The target is the co-chaperone protein HscB homolog: MDYFELYELPESFSVDEKTLKAKFYQLSKKYHPDFYANEDEAKQQEILELSTLNNKAYQTLSNPARRTEYILQLHGLLADGDKHKLAPGFLMEMMEINEALMEIEDQPAFNAIKMQIAGMDNELEKELSTAISAYETDDEATKLSQLNSIKDIYYRQKYLLRIKDTLNTFAARL

The starting design is a 76-residue minibinder: MSVYEELQALYRAGRYPEVFATSVQHAAQIAEDDARAVRRLLRQAAASIPPDDAESRELRRRLILQSGFFPSDDDQ

Predicted starting complex, target first:
């Protein structure tokens, strides 16, 4: 049973937070162990598993990045050992930023790189929104192509996240 | 096979240009728990290349720069 099935929601990259919260609290109450204390061990174990699943579902679906990752996993696009190829132009851009990070000597240079990274992050979010919209409106024949576009954006966001972690390390040193 | 395990295999084989290229290509897929070990591996690879010519010195420099994507043991 996947997390969307648990909440009786259609699979979607866009989920209303209020609806998720209501489903989470409804199931937390429904699967509270106190209501099953007189049931057999098999039933009590089933309820424990459903309660655990409810917590995992909410933690995943309430976070947009984790929700995106989860949907890609459901479609088999993030299988173990699968290595995603990023475009050479993107990789060159990442290497140039990393070299600039290693040369930071003052606060103005740090702030300039921070703003550049924030701009790139914003552009990736716009690309993601566009790819999600296309996925939700496209013919069935093109949906896999849009999922692969979302996967590529997801990995570019993860790459940029690693650079942001490095930037925060340099901030601590300034 | 994880990206870290692939990097280890390339390093043990002395395939240092491929250590660099793989670390650049798949940095986003390196697990958080492996990140410090990847940094050490990249610096060990650089140290294993004699600086005998311009090409070797450039590869050493690139490996050291790439290691900067990953936290060191001294980072908090």
């Amino acid at each position: 049973m996947d997390y969307f099935e648990l909440y009786e929601l259609p699979e979607s990259f866009s989920v209303d937070e209020k609806t998720l919260k209501a489903k989470f609290y409804q199931l937390s109450k429904k699967y509270h162990p106190d209501f099953y204390a007189n049931e057999d061990e098999a039933k009590q174990q089933e309820i424990l598993e459903l309660s655990t699943l409810n917590n995992k579902a909410y933690q995943t679906l309430s976070n947009p990045a984790r929700r995106t990752e989860y949907i890609l996993q459901l479609h088999g696009l993030l299988a173990d050992g699968d290595k995603h190829k990023l475009a050479p132009g993107f990789l060159m851009e990442m290497m140039e930023i990393n070299e600039a990070l290693m040369e930071i000597e003052d606060q103005p240079a740090f702030n300039a790189i921070k703003m550049q990274i924030a701009g790139m992050d914003n552009e990736l979010e716009k690309e993601l929104s566009t790819a999600i919209s296309a996925y939700e409106t496209d013919d069935e024949a093109t949906k896999l192509s849009q999922l692969n576009s979302i996967k590529d954006i997801y990995y570019r966001q993860k790459y940029l996240l690693r650079i942001k972690d490095t930037l925060n390390t340099f901030a601590a040193r300034l | 096979m994880s990206v870290y395990e692939e990097l280890q295999a390339l390093y043990r084989a002395g395939r240092y240009p491929e250590v660099f290229a793989t670390s650049v290509q798949h940095a986003a897929q390196i697990a958080e728990d492996d990140a410090r070990a990847v940094r050490r591996l990249l610096r060990q690879a650089a140290a294993s290349i004699p600086p005998d010519d311009a090409e070797s010195r450039e590869l050493r420099r690139r490996l050291i720069l790439q290691s900067g994507f990953f936290p060191s043991d001294d980072d908090q």

The site combines a target loop, D82 to L86, with two helical stretches, one carrying L91, M95, N98 and E99 and the other running from Y155 to R173. The binder's N-terminus and helix 1 meet target K83, while helix 2 and the loop after it reach from the target loop across to Y159. Binder helix 4 lies against target N98, E99 and I163.

Every structure and outcome described here is computed, and none is measured. Each round makes one mutation in the reference, the best design so far, beginning with the starting design.

## Round 1: Q29D

Problem. What happens when Q29D puts a short, acidic side chain in the binder loop after helix 2?

Solution. The mutation is predicted to destabilize the complex. Q29 hydrogen bonds to the backbone of target D82 and H84 and rests against K83 and Y155. Aspartate trades all this for a salt bridge with target K158, apparently too little compensation. Q29 stays.

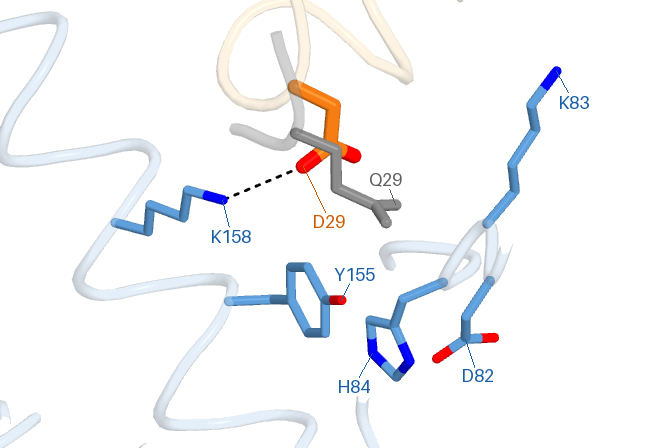
Q29D, with the old side chain in gray, the new one in orange, and target D82, K83, H84, Y155 and K158 in blue. These views use one predicted model apiece and draw its polar contacts as dashes; the description keeps to bonds found in a majority of the models.

## Round 2: E6P

Problem. How does the design fare with E6P in binder helix 1?

Solution. Proline is predicted to destabilize the complex severely. E6 forms a salt bridge with target K83, whereas the variant cannot be placed reliably on the target. Proline removes the charge and lacks the amide hydrogen that a helix uses for bonding, so it may also distort the fold. E6 is retained.

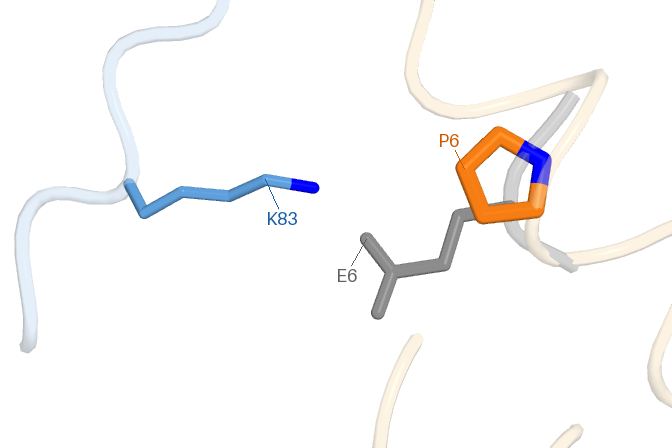
E6P, shown with target K83.

## Round 3: A35L

Problem. A35L enlarges a nonpolar side chain in binder helix 3. What follows?

Solution. Leucine is predicted to stabilize the complex, and A35L enters the reference. Alanine only grazes target R162, while leucine lies against it, so the extra reach probably helps. Elsewhere, binder E6 gains packing against target K83, and binder F70 loses its contact with R162.

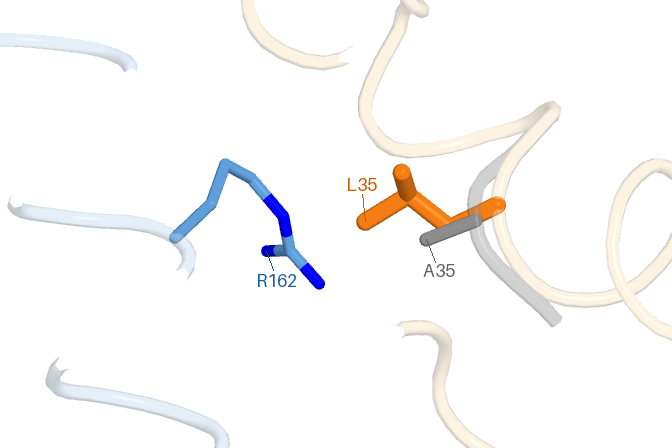
A35L, shown with target R162.

## Round 4: V3Y

Problem. What is the effect of V3Y, which adds an aromatic ring to binder helix 1?

Solution. The change is predicted to destabilize the complex. Tyrosine keeps valine's contact with target K83 and adds a hydrogen bond to the backbone of D82. However, binder M1 loses its backbone hydrogen bond to K83, and binder E6 and Q29 stop packing against that lysine. The ring may crowd its neighbors, and V3 stays.

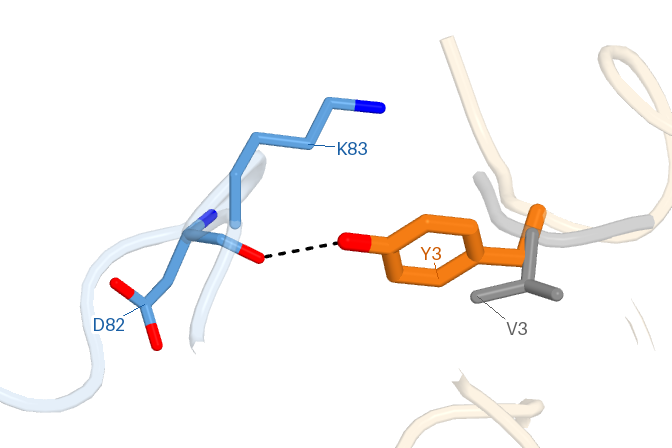
V3Y, with target D82 and K83.

## Round 5: H26Y

Problem. H26Y exchanges one ring for another in binder helix 2. How does it compare?

Solution. This exchange is predicted to stabilize the complex and is carried forward. Histidine contacts target K83 and hydrogen bonds to the backbone of H84; tyrosine instead lies against both K83 and K85. A broad ring plausibly suits the long hydrocarbon stems of lysines.

Nearby, binder Q29 gains packing against target H84 but loses hydrogen bonds to Y155 and the D82 backbone, and binder E6 loses packing against target K83.

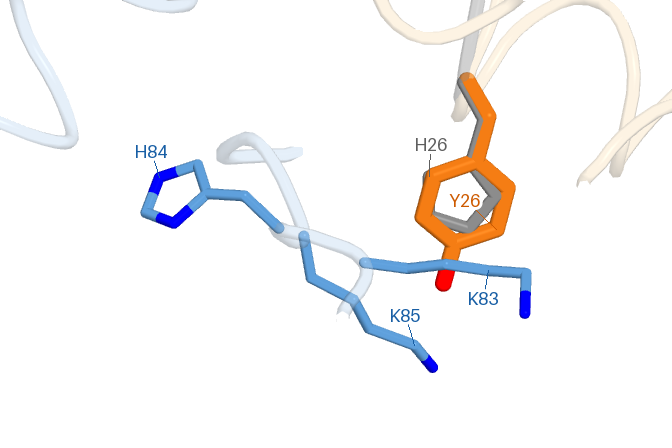
H26Y, with target K83, H84 and K85.

## Round 6: S2E

Problem. Does S2E, a new negative charge near the binder's N-terminus, make a difference?

Solution. Predicted stability is essentially unchanged. Serine only brushes target K83, and glutamate finds no lasting partner, which suggests that this side chain contributes little. The reference keeps S2.

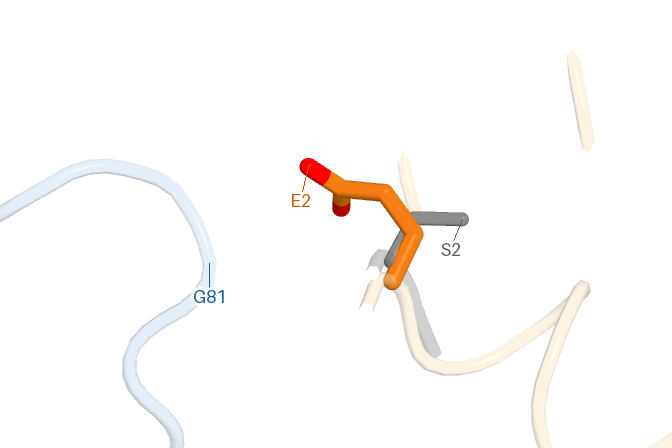
S2E, shown with target G81.

## Round 7: Y26Q

Problem. What if Y26Q replaces the ring in binder helix 2 with a flexible amide?

Solution. Glutamine is predicted to destabilize the complex. It keeps the contact with target K83 but loses K85, and probably offers the lysines less surface than a flat ring does. Y26 remains.

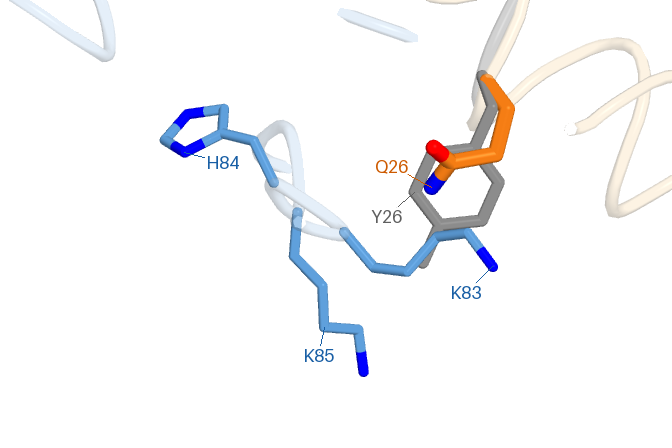
Y26Q, with target K83, H84 and K85.

## Round 8: Y26F

Problem. Y26F removes only the hydroxyl at the same binder position. What is the result?

Solution. The complex is predicted to be about as stable as before. Phenylalanine lies against target K83 and K85 just as tyrosine does, pointing to the ring as the useful feature. The reference is unchanged.

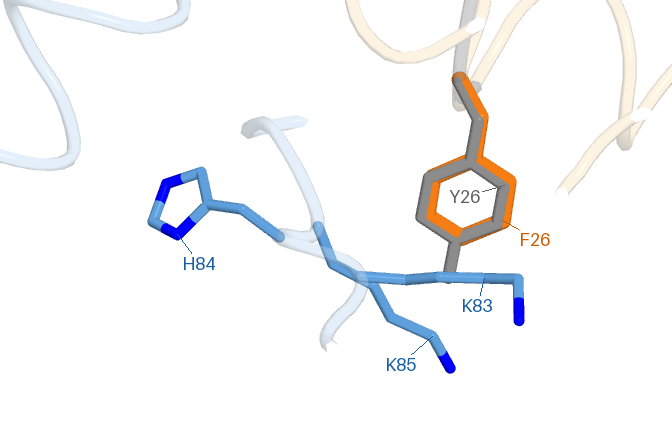
Y26F, with target K83, H84 and K85.

## Round 9: Q29D

Problem. How does the binder loop mutation Q29D behave now that the reference carries L35 and Y26?

Solution. Here it is predicted to destabilize the complex strongly. Q29 contacts target H84 and Y155 and hydrogen bonds to the H84 backbone. D29 contacts K83 and Y155 without that bond, and binder M1 loses its backbone hydrogen bond to K83. Both attempts suggest a need for glutamine's reach and hydrogen-donating amide, so Q29 stays.

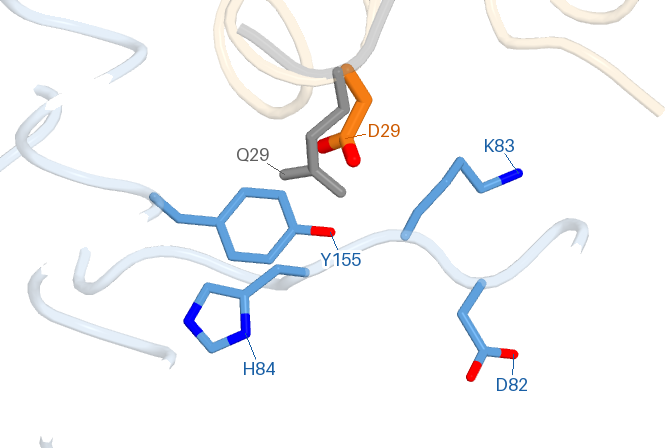
Q29D, with target D82, K83, H84 and Y155.

## Round 10: F20Y

Problem. What does adding a hydroxyl through F20Y do in binder helix 2?

Solution. It leaves predicted stability much the same. Phenylalanine rests against target M95, whereas tyrosine only skims it, so some loosening here seems tolerable. F20 is kept.

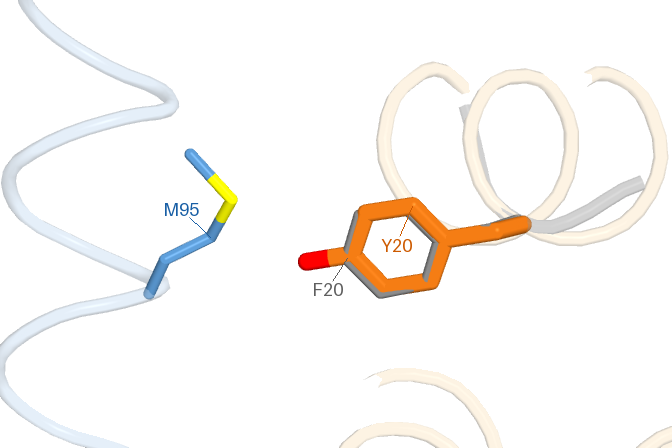
F20Y, shown with target M95.

## Round 11: V24I

Problem. V24I adds a carbon to a branched side chain in binder helix 2. How does the complex respond?

Solution. No clear change in stability is predicted. Both residues sit against target L91 and M95 and hydrogen bond through their backbone to Y159, so either seems to fit this nonpolar patch. Binder Y26 loses contact with target K85 at no evident cost. V24 stays.

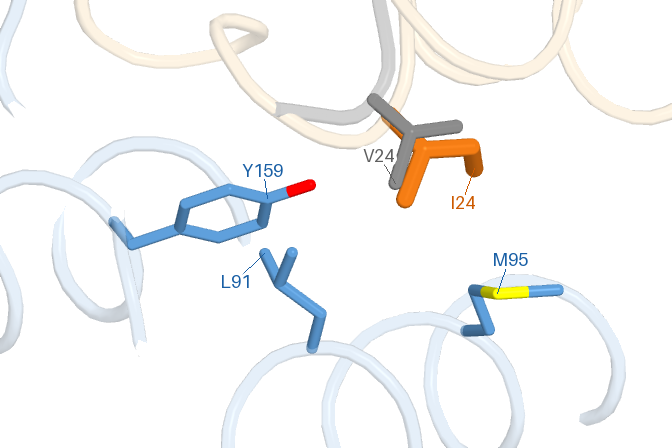
V24I, with target L91, M95 and Y159.

## Round 12: F69S

Problem. What happens when F69S swaps a large ring in binder helix 4 for a small polar group?

Solution. Predicted stability holds roughly level. F69 contacts target N98, Y159 and I163, and its backbone hydrogen bonds to T166. Serine instead hydrogen bonds to N98, while binder L65 loses its backbone bond to that residue. The contacts do not explain why shedding so much packing costs so little. The reference stands.

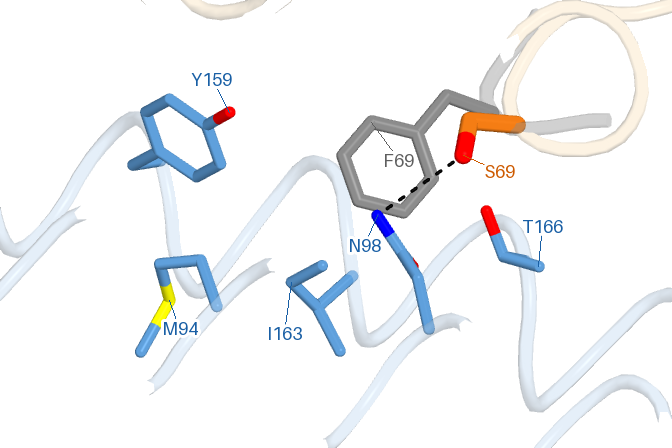
F69S, with target M94, N98, Y159, I163 and T166.

## Round 13: A28K

Problem. A28K places a long, positive side chain in the binder loop after helix 2. What is the outcome?

Solution. Lysine is predicted to destabilize the complex greatly. A28 nestles against target K158 and Y159, with a backbone hydrogen bond to K158. The variant has no dependable bound arrangement, so its contacts are unknown, but crowding and repulsion from K158 are plausible causes. A28 is retained.

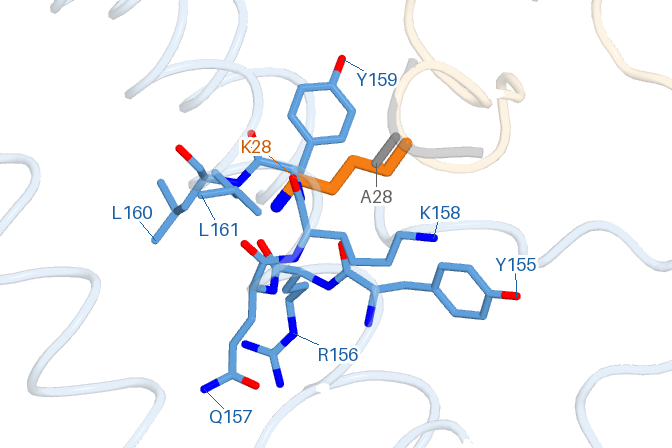
A28K, laid onto the earlier design's pose, with target residues Y155 through L161.

## Round 14: G68A

Problem. How does G68A, an added methyl group in binder helix 4, affect the design?

Solution. The predicted effect is neutral. Glycine lightly touches target M102 and T166, while alanine makes firmer contact with M102. Neither this nor alanine's general preference for helices brings a clear gain, and G68 stays.

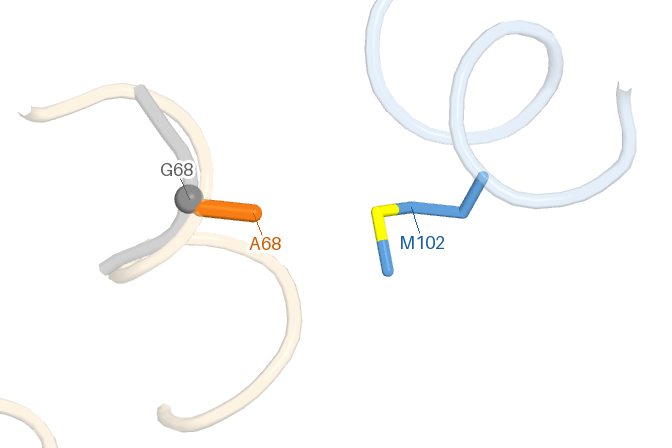
G68A, shown with target M102.

## Round 15: Q25F

Problem. Q25F turns a polar residue in binder helix 2 into an aromatic one. What follows?

Solution. The mutation is predicted to destabilize the complex by a wide margin. Q25 contacts target K85 and L91 and hydrogen bonds to the backbone of L86. Phenylalanine keeps only L91, and its ring cannot replace the hydrogen bond, which probably anchors the binder to the target loop. Q25 remains.

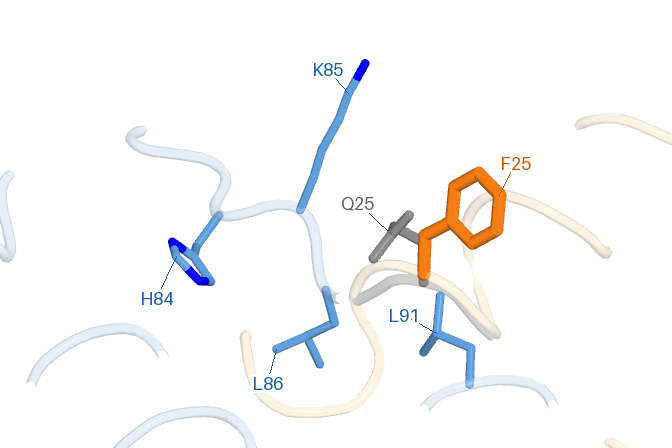
Q25F, with target H84, K85, L86 and L91.

## Round 16: F69L

Problem. What comes of F69L, which puts a branched aliphatic side chain in binder helix 4?

Solution. F69L is predicted to stabilize the complex and joins the reference. Leucine keeps the contact with target I163 and the backbone hydrogen bond to T166. It gives up N98 and Y159 but engages R162 through both packing and a backbone hydrogen bond. Binder F70 also regains R162, while binder Y26 loses target K85.

Since serine is neutral here, the ring appears dispensable, and the gain may come from a closer fit around R162.

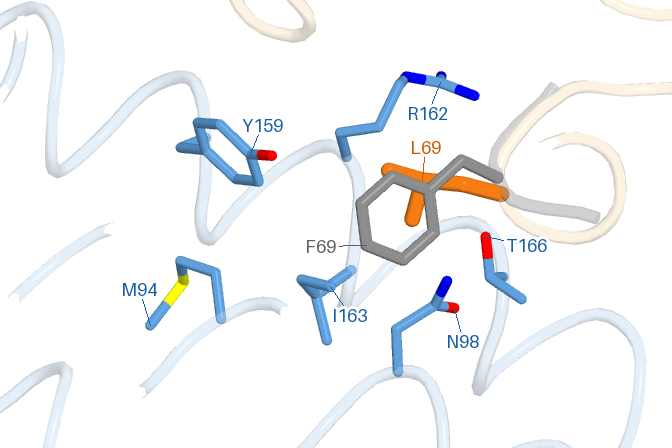
F69L, with target M94, N98, Y159, R162, I163 and T166.

## Round 17: L35D

Problem. L35D replaces a nonpolar residue in binder helix 3 with an acid. How does it fare?

Solution. Stability is predicted to stay about the same. In this reference L35 only grazes target R162, whereas aspartate forms a salt bridge with it. Binder Y26 and A28 gain contacts with target K85 and Y155, respectively, and binder A27 gains a backbone hydrogen bond to R162.

In return, binder V3 loses target K83, and binder L65 and L69 lose their backbone bonds to target N98 and T166. The changes seem to cancel, and L35 stays.

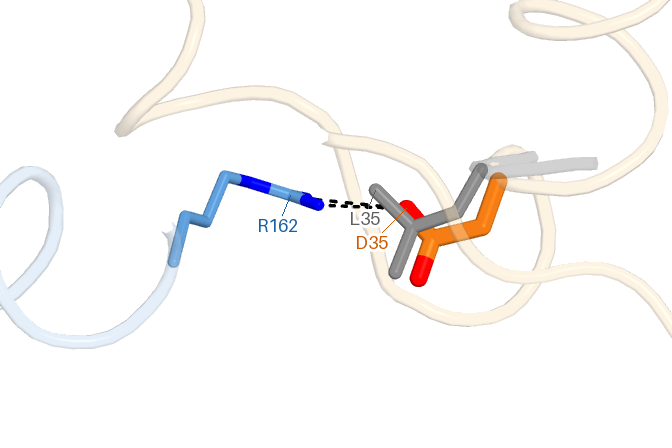
L35D, shown with target R162.

## What the target favors

The best design carries A35L, H26Y and F69L, and is predicted, with a confidently modelled interface, to form a far more stable complex than the starting design: MSVYEELQALYRAGRYPEVFATSVQYAAQIAEDDLRAVRRLLRQAAASIPPDDAESRELRRRLILQSGLFPSDDDQ

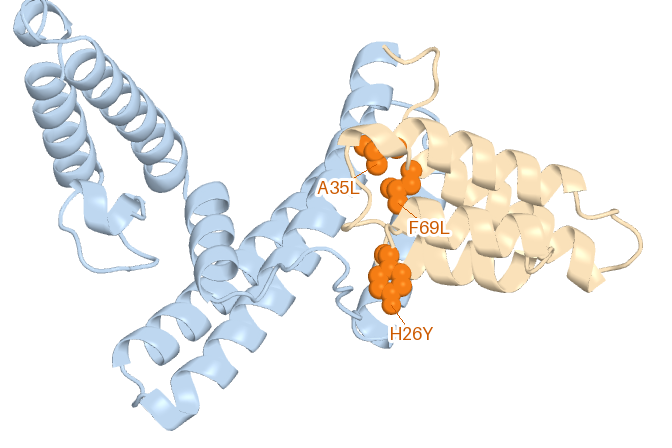
The final complex, with the target in pale blue, the binder in pale orange, and the side chains changed by A35L, H26Y and F69L as orange spheres.

Along the target loop, the predictions favor glutamines at binder positions 25 and 29, which hydrogen bond to the backbone of target L86 and H84. They also favor tyrosine or phenylalanine at binder position 26 beside target K83, a lysine further held by binder M1, a compact V3 and an acidic E6.

Against the target helices, they favor a small alanine at binder position 28 by target K158 and Y159, valine or isoleucine at 24 on target L91 and M95, and leucine at 69 against target R162 and I163. Binder position 35 appears to benefit from a side chain able to reach R162, with leucine and aspartate comparable. Salt bridges from binder R61 and D75 to target E99 and R173 also feature in the modelled interface, though no round tests them.

The predictions tolerate the mutations tried at binder positions 2, 20 and 68. They argue against proline at 6, tyrosine at 3, lysine at 28, loss of the ring at 26, and replacements at 25 or 29 that give up hydrogen bonds to the target backbone.